A patch that mixes exposed hydrocarbon with charged groups poses a double problem: a binder must cover the nonpolar side chains without stripping water from charges it cannot pair. The antibiotic biosynthesis monooxygenase from Sulfolobaceae presented such a surface, spread over helices, strands and loops, and a nanobody against it was varied by scripted mutation. All structures were computed, and every effect on binding was a prediction drawn from a model's assessment of the interface, not a measurement.

The target sequence was: MVSAIITYKVKSEKIKDFEEKAMAMIGLLRKNAKGLNDIKLYRNVEDFTEYIIYMEWENITELMEFPFYSYFKDIMEYGSKNVLIEKPKLRILG

The starting nanobody was: QVQLVESGGGSVQAGGSLRLSCAASGVTEPILRMGWFRQAPGKQREFVAAINDQFDFIYYADSVKGRFTITRDNAKNTMYLQMDSLKPEDTAVYYCNARISSRGRPSEKYWGQGTQVTVSS

A model of the two together, with the target as the first chain:
């Protein structure tokens, strides 16, 4: 069991776009990702441009592979160019 | 043609150190992740360490945390694994792995042929 977070910094004018894309991606991951046990989106209530996606995975190998699913690649490319202020940061918990 | 070539394996006594290298050649697209896996006799291949450029993240298996250090020289397309405080249970064939961007669609995984590491008591 591996827990991880991804921290996102979102352009203020793109918050709605980010939330729609993030929820769509979370739906695809819940349906299709091998070894995903839990995934949740959180927003910083003191800074509405900051988000965390929390995930639990069966093992680190499956966590390591999900960014390379074809549906995830297209979303990440759009996000990095159009939606995000900076590259997302991943941290493994525990 | 992309090739990954491991080097630096060998035999050491417990408590010793080795430094593995993985050189990538024939690379015309960005390398998205590089990593190390190992396989001991009679066991399944297991993850050791990786560098993921998508998230600016380095991650290690619990069994090697604090003893192994992964680094990367992007100018040479070479990744290194410094292995300190080696134990007999680290004995395995160590494989380099890379995810490389591919024109048109999904990135592809590449594997090296492996380098033997033997740690004796």
């Amino acid at each position: 069991m591996v827990s991880a977070i991804i921290t996102y910094k979102v352009k203020s004018e793109k918050i709605k776009d980010f939330e729609e894309k993030a929820m769509a991606m979370i739906g695809l991951l819940r349906k299709n990702a091998k070894g995903l046990n839990d995934i949740k989106l959180y927003r910083n209530v003191e800074d509405f441009t900051e988000y965390i996606i929390y995930m639990e995975w069966e093992n680190i190998t499956e966590l390591m592979e999900f960014p390379f699913y074809s549906y995830f690649k297209d979303i990440m490319e759009y996000g990095s160019k159009n939606v995000l202020i900076e590259k997302p940061k991943l941290r493994i918990l525990g | 043609q992309v090739q990954l070539v491991e080097s630096g394996g060998g035999s050491v006594q417990a408590g010793g150190s080795l430094r593995l290298s993985c050189a990538a050649s024939g690379v015309t697209e960005p390398i998205l992740r590089m990593g190390w896996f190992r396989q001991a006799p009679g066991k399944q291949r297991e993850f050791v360490a990786a560098i993921n450029d998508q998230f600016d993240f380095i991650y290690y298996a619990d069994s090697v945390k604090g003893r192994f250090t992964i680094t990367r020289d992007n100018a040479k397309n070479t990744m290194y694994l410094q292995m300190d405080s080696l134990k007999p249970e680290d004995t395995a064939v160590y494989y380099c792995n890379a995810r490389i961007s591919s024109r048109g669609r999904p990135s592809e995984k590449y594997w090296g042929q492996g380098t033997q590491v033997t740690v004796s008591s």

Numbering ran sequentially along each chain rather than by an antibody scheme. Mutations were always in the binder, and each variant was built on, and compared with, the best design so far, called the current lead.

The first variant was L32F+R33F+R99L. In CDR1, Leu32 lay against target Phe68 and Arg33 against Met64 and Phe68; Arg99 in CDR3 also touched Phe68, and both arginines formed salt bridges with target Glu65. It ranked far higher and became the current lead. The pose shifted, bringing all three new side chains onto target Tyr69, with Phe33 also on Met64 and Leu99 on Pro67. The binder's framework gained contacts too, Phe37 with target Glu65 and Phe47 with Thr61. Nonpolar groups probably suited this largely hydrophobic stretch better than arginines, although no single mutation could be credited.

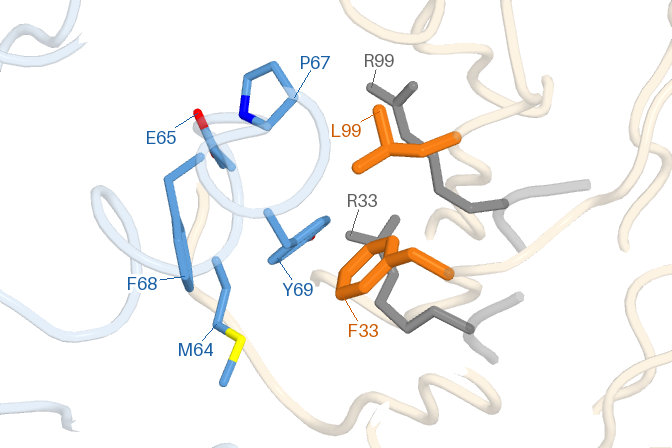
R33F and R99L near target Met64, Glu65, Pro67, Phe68 and Tyr69, with old side chains gray, new ones orange and target residues blue. The close-ups each come from a single predicted structure, whose polar contacts are dashed; the description keeps to bonds found in a majority of the models.

S107G removed the side chain of a CDR3 serine that shared a backbone hydrogen bond with target Ser70. The variant ranked far lower. That bond survived, so the contacts did not explain the drop; glycine may have made the loop more flexible and costlier to order.

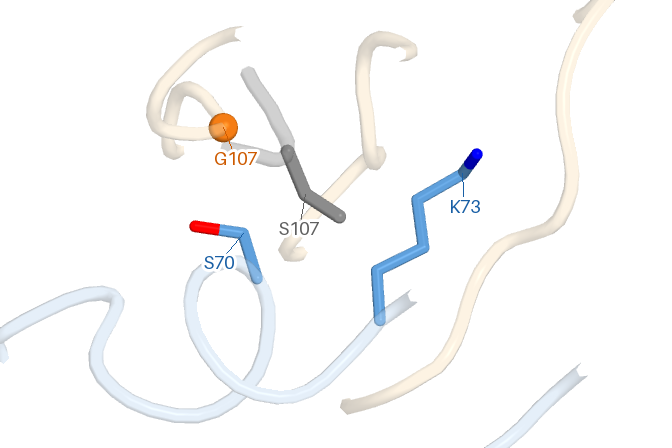
S107G beside target Ser70 and Lys73.

In N52H+D56I+S102D, the replaced residues were Asn52, which grazed target Tyr69, Asp56, which paired with Lys87, and Ser102, which had a backbone hydrogen bond to Lys73. This combination fell far below the current lead, and the complex could not be modelled with confidence. Isoleucine could not have kept the CDR2 salt bridge, one possible cause among several.

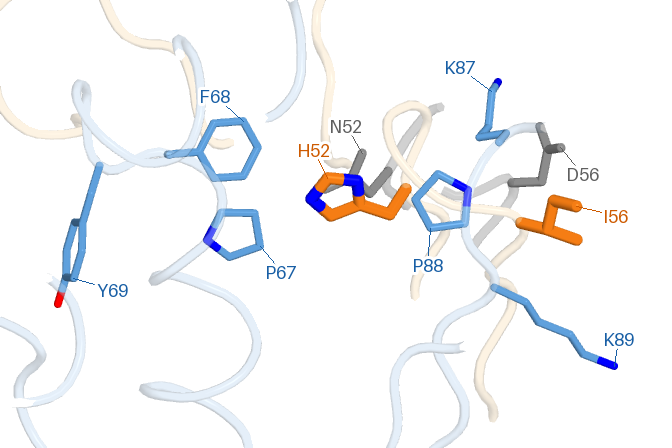
D56I and N52H with target Phe68, Tyr69 and Lys87.

F33L+Q54R+F55L altered Phe33, which rested on target Met64 and Tyr69, and two CDR2 residues: Gln54, on target Met76, and Phe55, set among Ile6, Tyr69, Met76, Pro88, Lys89 and Leu90. A much lower rank resulted. Arg54 found a salt bridge to target Glu77, but Leu33 only brushed Met64 and Leu55 kept just Met76 and Leu90. The new ion pair apparently could not offset the reduced packing of the smaller side chains.

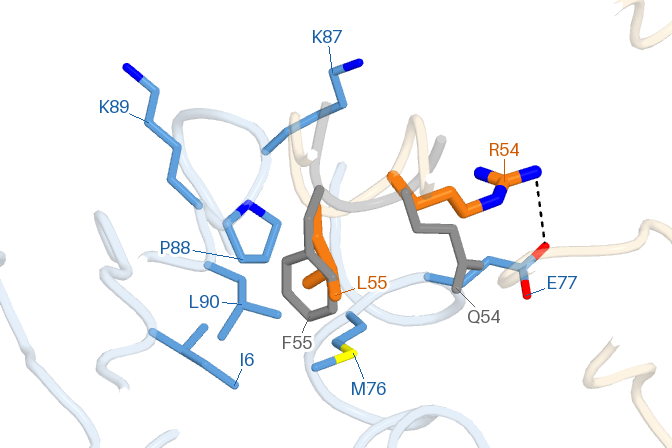
F55L and Q54R among target Ile6, Met76, Glu77 and Leu90.

N52M exchanged the CDR2 asparagine that skimmed target Tyr69 for a longer, nonpolar residue. It ranked higher and was carried forward, joining L32F+R33F+R99L in the current lead. Met52 reached target Met64 and Leu90, while a few neighbouring contacts were traded for others. Its flexible side chain probably filled hydrophobic space between helix and strand that the short amide had left unused.

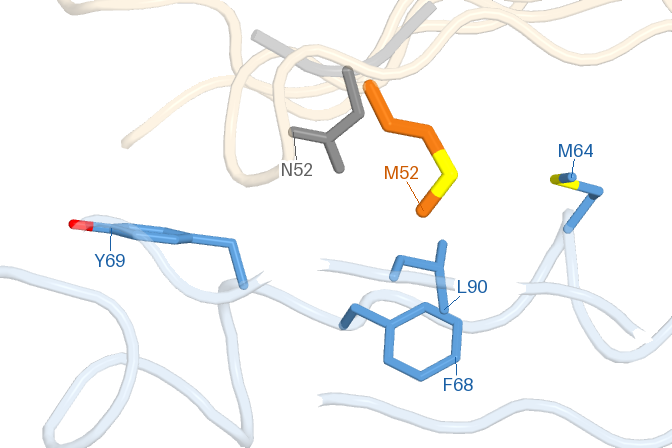
N52M with target Met64, Phe68, Tyr69 and Leu90.

F32V+F55L+D56E changed Phe32, on target Tyr69; Phe55, on Ile6, Met76, Pro88 and Leu90; and Asp56, the partner of Lys87. The variant ranked far lower and yielded no reliable pose. Because glutamate preserved the charge, loss of the two rings seemed the likelier cause, though its extra length could also have mattered.

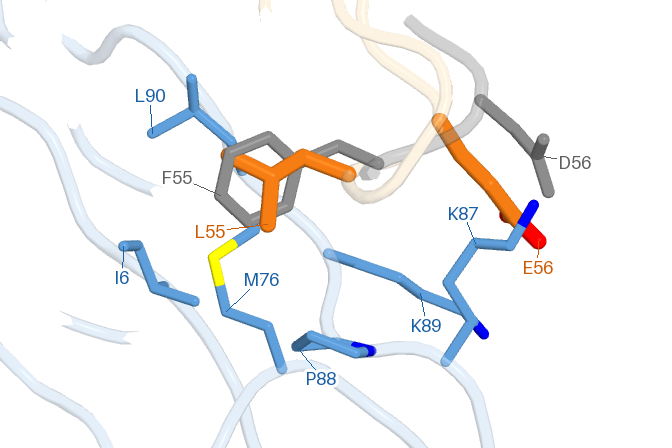
F55L and D56E near target Ile6, Met76, Lys87 and Leu90.

F32L+L99Y+S107A involved Phe32 and Leu99, which shared target Tyr69, the latter also meeting Pro67, and Ser107, which sat against target Ser70. The ranking dropped steeply. All three new residues gathered on target Phe68 in a shifted pose, and Tyr99 hydrogen-bonded to Glu65. Binder Phe37 lost target Thr61, Met64 and Glu65, suggesting that the new arrangement came at the expense of framework packing on the helix.

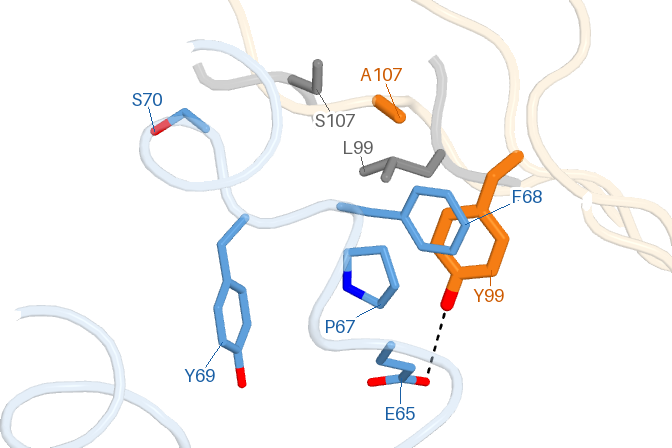
L99Y and S107A alongside target Glu65, Pro67, Phe68 and Ser70.

Before D53N+Y59E+S107T, binder Asp53 and Ser107 had backbone hydrogen bonds to target Lys87 and Ser70, respectively, and Tyr59 covered Ile60, Met64 and Ile92. This variant placed far lower than the current lead. Asn53 kept its bond, Thr107 retained only packing, and Glu59 no longer reached Ile60; binder Met52 also lost Met64. Putting a carboxylate against nonpolar side chains was plausibly costly, but was not tested alone.

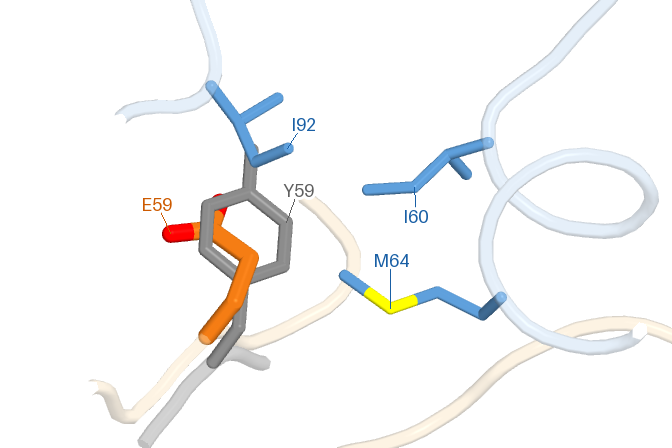
Y59E with target Ile60, Met64 and Ile92.

F55I+F57V+S107I introduced β-branched residues in place of Phe55, in the target cluster around Met76 and Leu90, Phe57, on Leu90 and Ile92, and Ser107, at Ser70. It ranked much lower, with no dependable placement of the nanobody. Side chains that branch close to the backbone may have constrained the loops while lacking the reach of the rings.

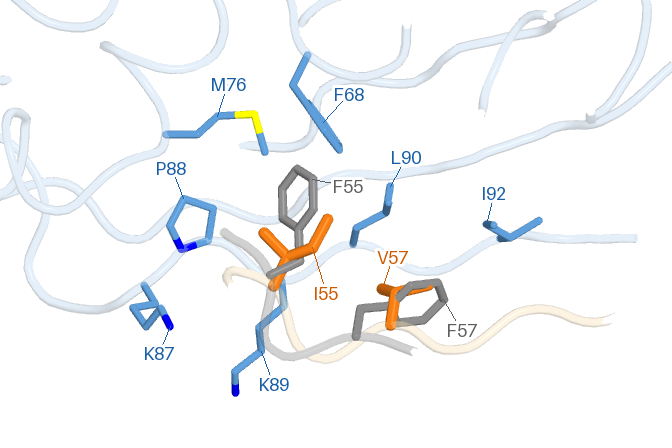
F55I and F57V near target Met76, Pro88, Leu90 and Ile92.

F32R+F33V+L99Y replaced the binder residues lying on target Tyr69 (Phe32), Met64 (Phe33), and Pro67 and Tyr69 (Leu99). The result was a far lower rank. Arg32 packed against Tyr69, hydrogen-bonded to it and paired with target Glu77, yet Val33 had no persistent partner and Tyr99 kept only Pro67. Binder Met52 also left Met64 and Leu90, so added polar contacts seemingly failed to compensate for a loosened hydrophobic centre.

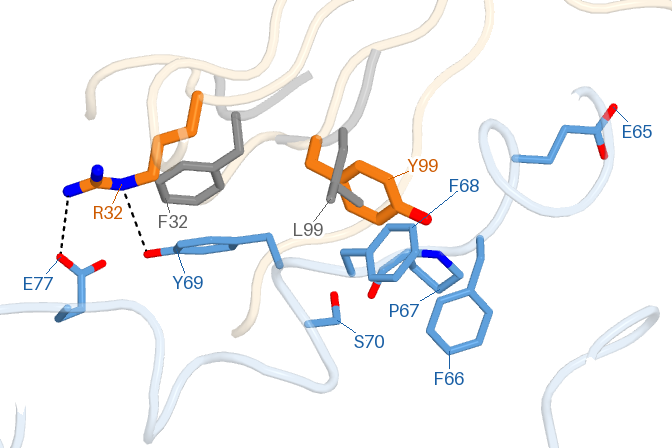
L99Y and F32R with target Pro67, Tyr69 and Glu77.

F32L+M52N+S107A restored two starting residues and trimmed a third position, where Phe32 had touched target Tyr69, Met52 had spanned Met64 and Leu90, and Ser107 had met Ser70. It ranked far lower, and its pose was too uncertain to interpret. Undoing the favourable N52M presumably contributed, though the other mutations may have added to the loss.

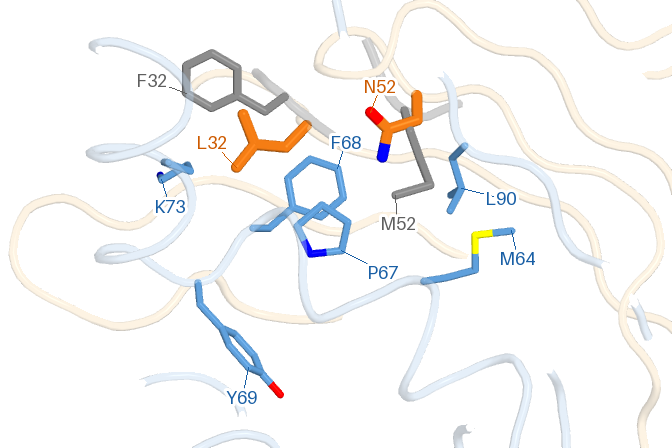
M52N and F32L near target Met64, Tyr69 and Leu90.

K109V shortened a CDR3 lysine that hydrogen-bonded to the backbone of target Met64 and lay along Glu65 and Pro67. The variant ranked below the current lead. Valine met target Phe68 in a shifted pose, and binder Phe32 and Phe33 came away from Tyr69 and Met64. The lysine's reach and terminal amine may therefore have helped hold the interface in register.

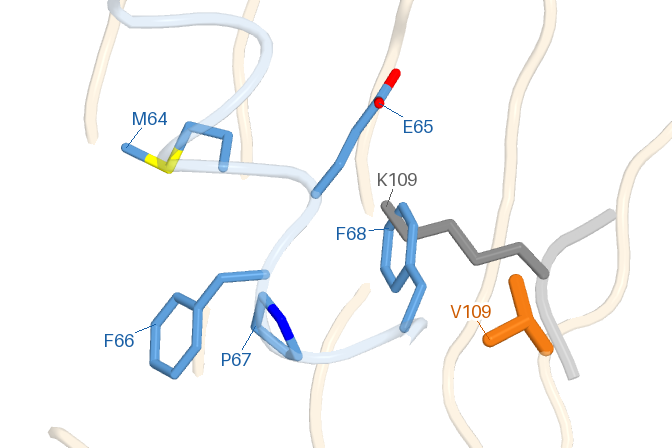
K109V beside target Met64, Glu65, Pro67 and Phe68.

F32L+L99H+S107A revisited Phe32, Leu99 and Ser107, which together covered target Pro67, Tyr69 and Ser70. Its rank was far lower. As with tyrosine at position 99, the pose moved, the three new residues converged on target Phe68, and binder Phe37 lost its helix contacts. A polar ring may have fitted poorly where leucine had been, but both variants also carried F32L+S107A.

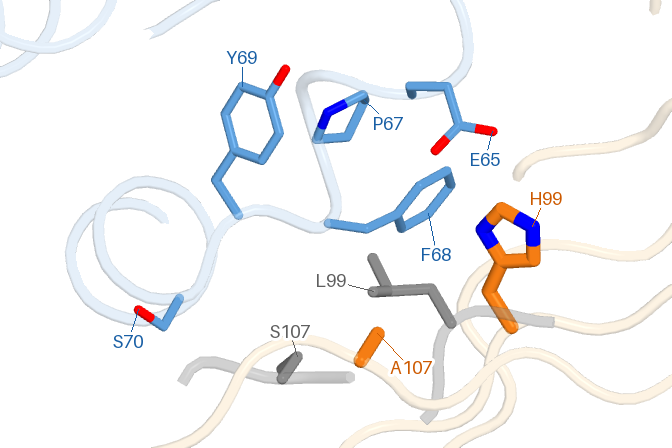
L99H and S107A with target Pro67, Phe68, Tyr69 and Ser70.

Within CDR2, Q54K+D56S+F57S changed Gln54, on target Met76, Asp56, salt-bridged to Lys87, and Phe57, on Leu90 and Ile92. This design ranked lower. Lys54 reached target Tyr69 and paired with Glu77, whereas the serines made only glancing contact with Lys87 and Leu90. With one salt bridge exchanged for another, lost strand packing was a reasonable explanation.

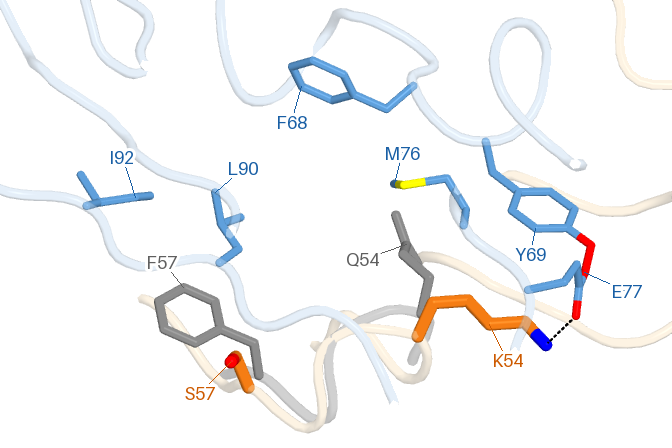
Q54K and F57S among target Tyr69, Glu77, Leu90 and Ile92.

F55D+Y59G+L99V affected three patches: Phe55 lay on target Ile6, Met76, Pro88 and Leu90, Tyr59 on Ile60, Met64 and Ile92, and Leu99 on Pro67 and Tyr69. The variant fell far down the ranking, and no trustworthy pose emerged. A charge facing a nonpolar cluster, together with smaller side chains elsewhere, probably left too little complementary surface.

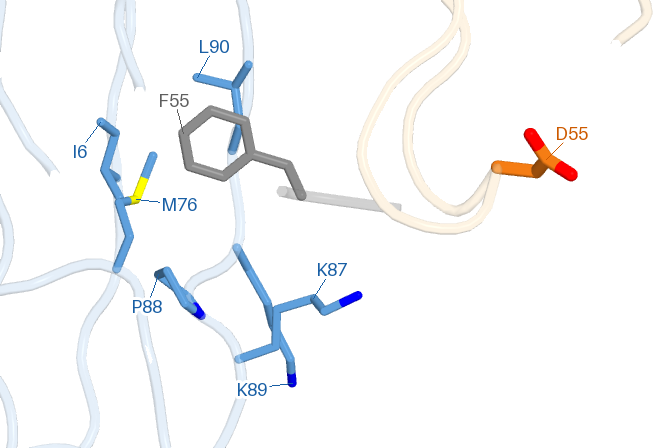
F55D, superimposed on the earlier design's pose, with target Ile6, Met76, Pro88 and Leu90.

F32L+F33G+F55M replaced the phenylalanines on target Tyr69, on Met64 and in the cluster around Ile6, respectively. It ranked lower. Leu32 stayed on Tyr69, Gly33 had no stable contact, and Met55 lay against Met76, Pro88, Lys89 and Leu90 but missed Ile6. Methionine may have partly imitated the ring, which could explain why the drop was smaller than in other variants mutated at position 55.

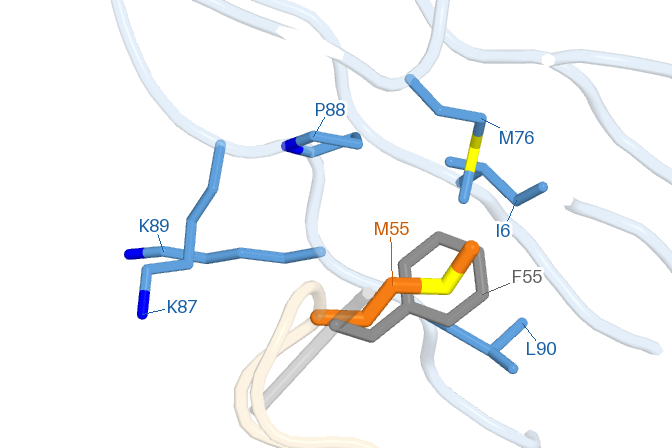
F55M near target Ile6, Met76, Pro88, Lys89 and Leu90.

K109R conserved the charge of the lysine that bonded to the target's Met64 backbone and touched Glu65 and Pro67. The arginine variant came out lower. It hydrogen-bonded to the backbones of Met64, Glu65 and Phe66, but no longer packed against Pro67, and binder Trp111 lost Glu65. Fit around the side chain apparently mattered more than additional hydrogen bonds.

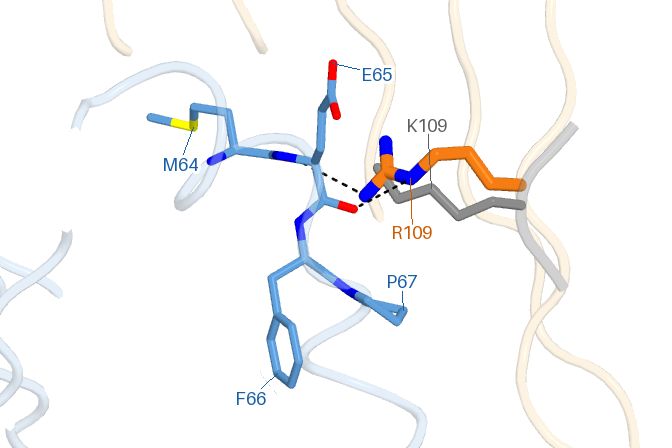
K109R with target Met64, Glu65, Phe66 and Pro67.

A50I enlarged a CDR2 alanine that only just reached target Met64. The mutation lowered the rank. Ile50 contacted Met64 and Phe68, but the pose shifted: binder Phe33 and Met52 lost Met64, and Phe32 moved from target Tyr69 to Lys73 and Glu77. The added bulk probably displaced neighbours already using this surface.

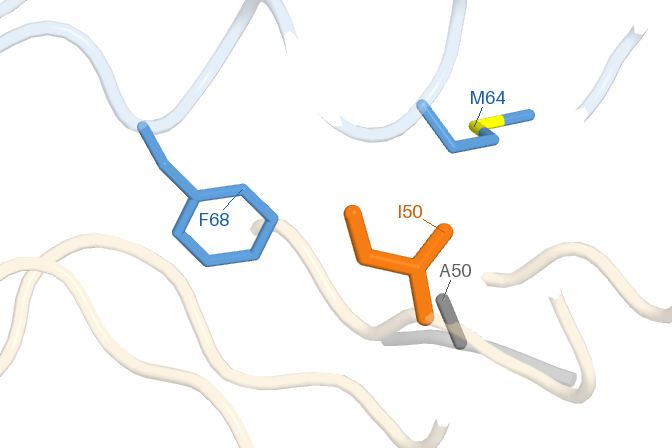
A50I beside target Met64 and Phe68.

F32L+F33A+S107A reduced the side chains resting on target Tyr69, Met64 and Ser70, respectively. It ranked lower than the current lead. Leu32 retained Tyr69, but Ala33 made no lasting contact and Ala107 scarcely met Ser70. Binder Met52 and Lys109 also lost packing, suggesting that the loosening spread beyond the mutated sites.

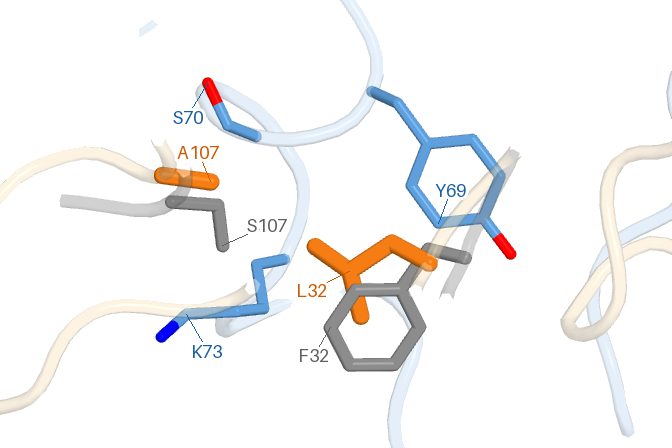
S107A and F32L near target Tyr69, Ser70 and Lys73.

The best design overall was L32F+R33F+N52M+R99L, which ranked far higher than the starting nanobody and had a confidently predicted interface. Its sequence was: QVQLVESGGGSVQAGGSLRLSCAASGVTEPIFFMGWFRQAPGKQREFVAAIMDQFDFIYYADSVKGRFTITRDNAKNTMYLQMDSLKPEDTAVYYCNALISSRGRPSEKYWGQGTQVTVSS

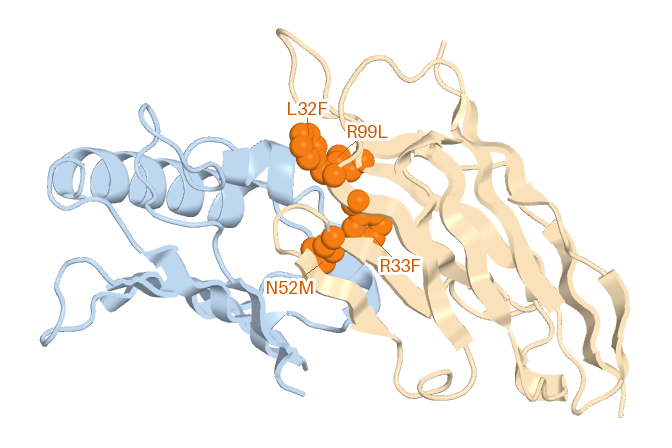
The final complex, with the target pale blue, the binder pale orange and side chains that differ from the start as orange spheres.

Taken together, the predictions favoured a binder with a nonpolar centre: Phe32 and Leu99 on target Tyr69, Leu99 also on Pro67, Phe33 on Met64, and a flexible Met52 linking Met64 to Leu90. Only the gain at position 52 was isolated. They also favoured keeping the binder's aromatic Phe55, Phe57 and Tyr59 over the target surface formed by Ile6, Ile60, Met76, Leu90 and Ile92, with framework Phe37 and Phe47 against the helix at Thr61 and Met64.

Around this centre, the preferred design kept binder Asp56 paired with target Lys87 and Arg45 with Glu65. Single mutations supported serine over glycine at 107, lysine over valine or arginine at 109, and a small residue at 50. The predictions disfavoured combinations that shrank the aromatic side chains, placed acids on nonpolar patches or drew the binder towards target Phe68, and extra salt bridges or hydrogen bonds did not rescue variants that gave up packing.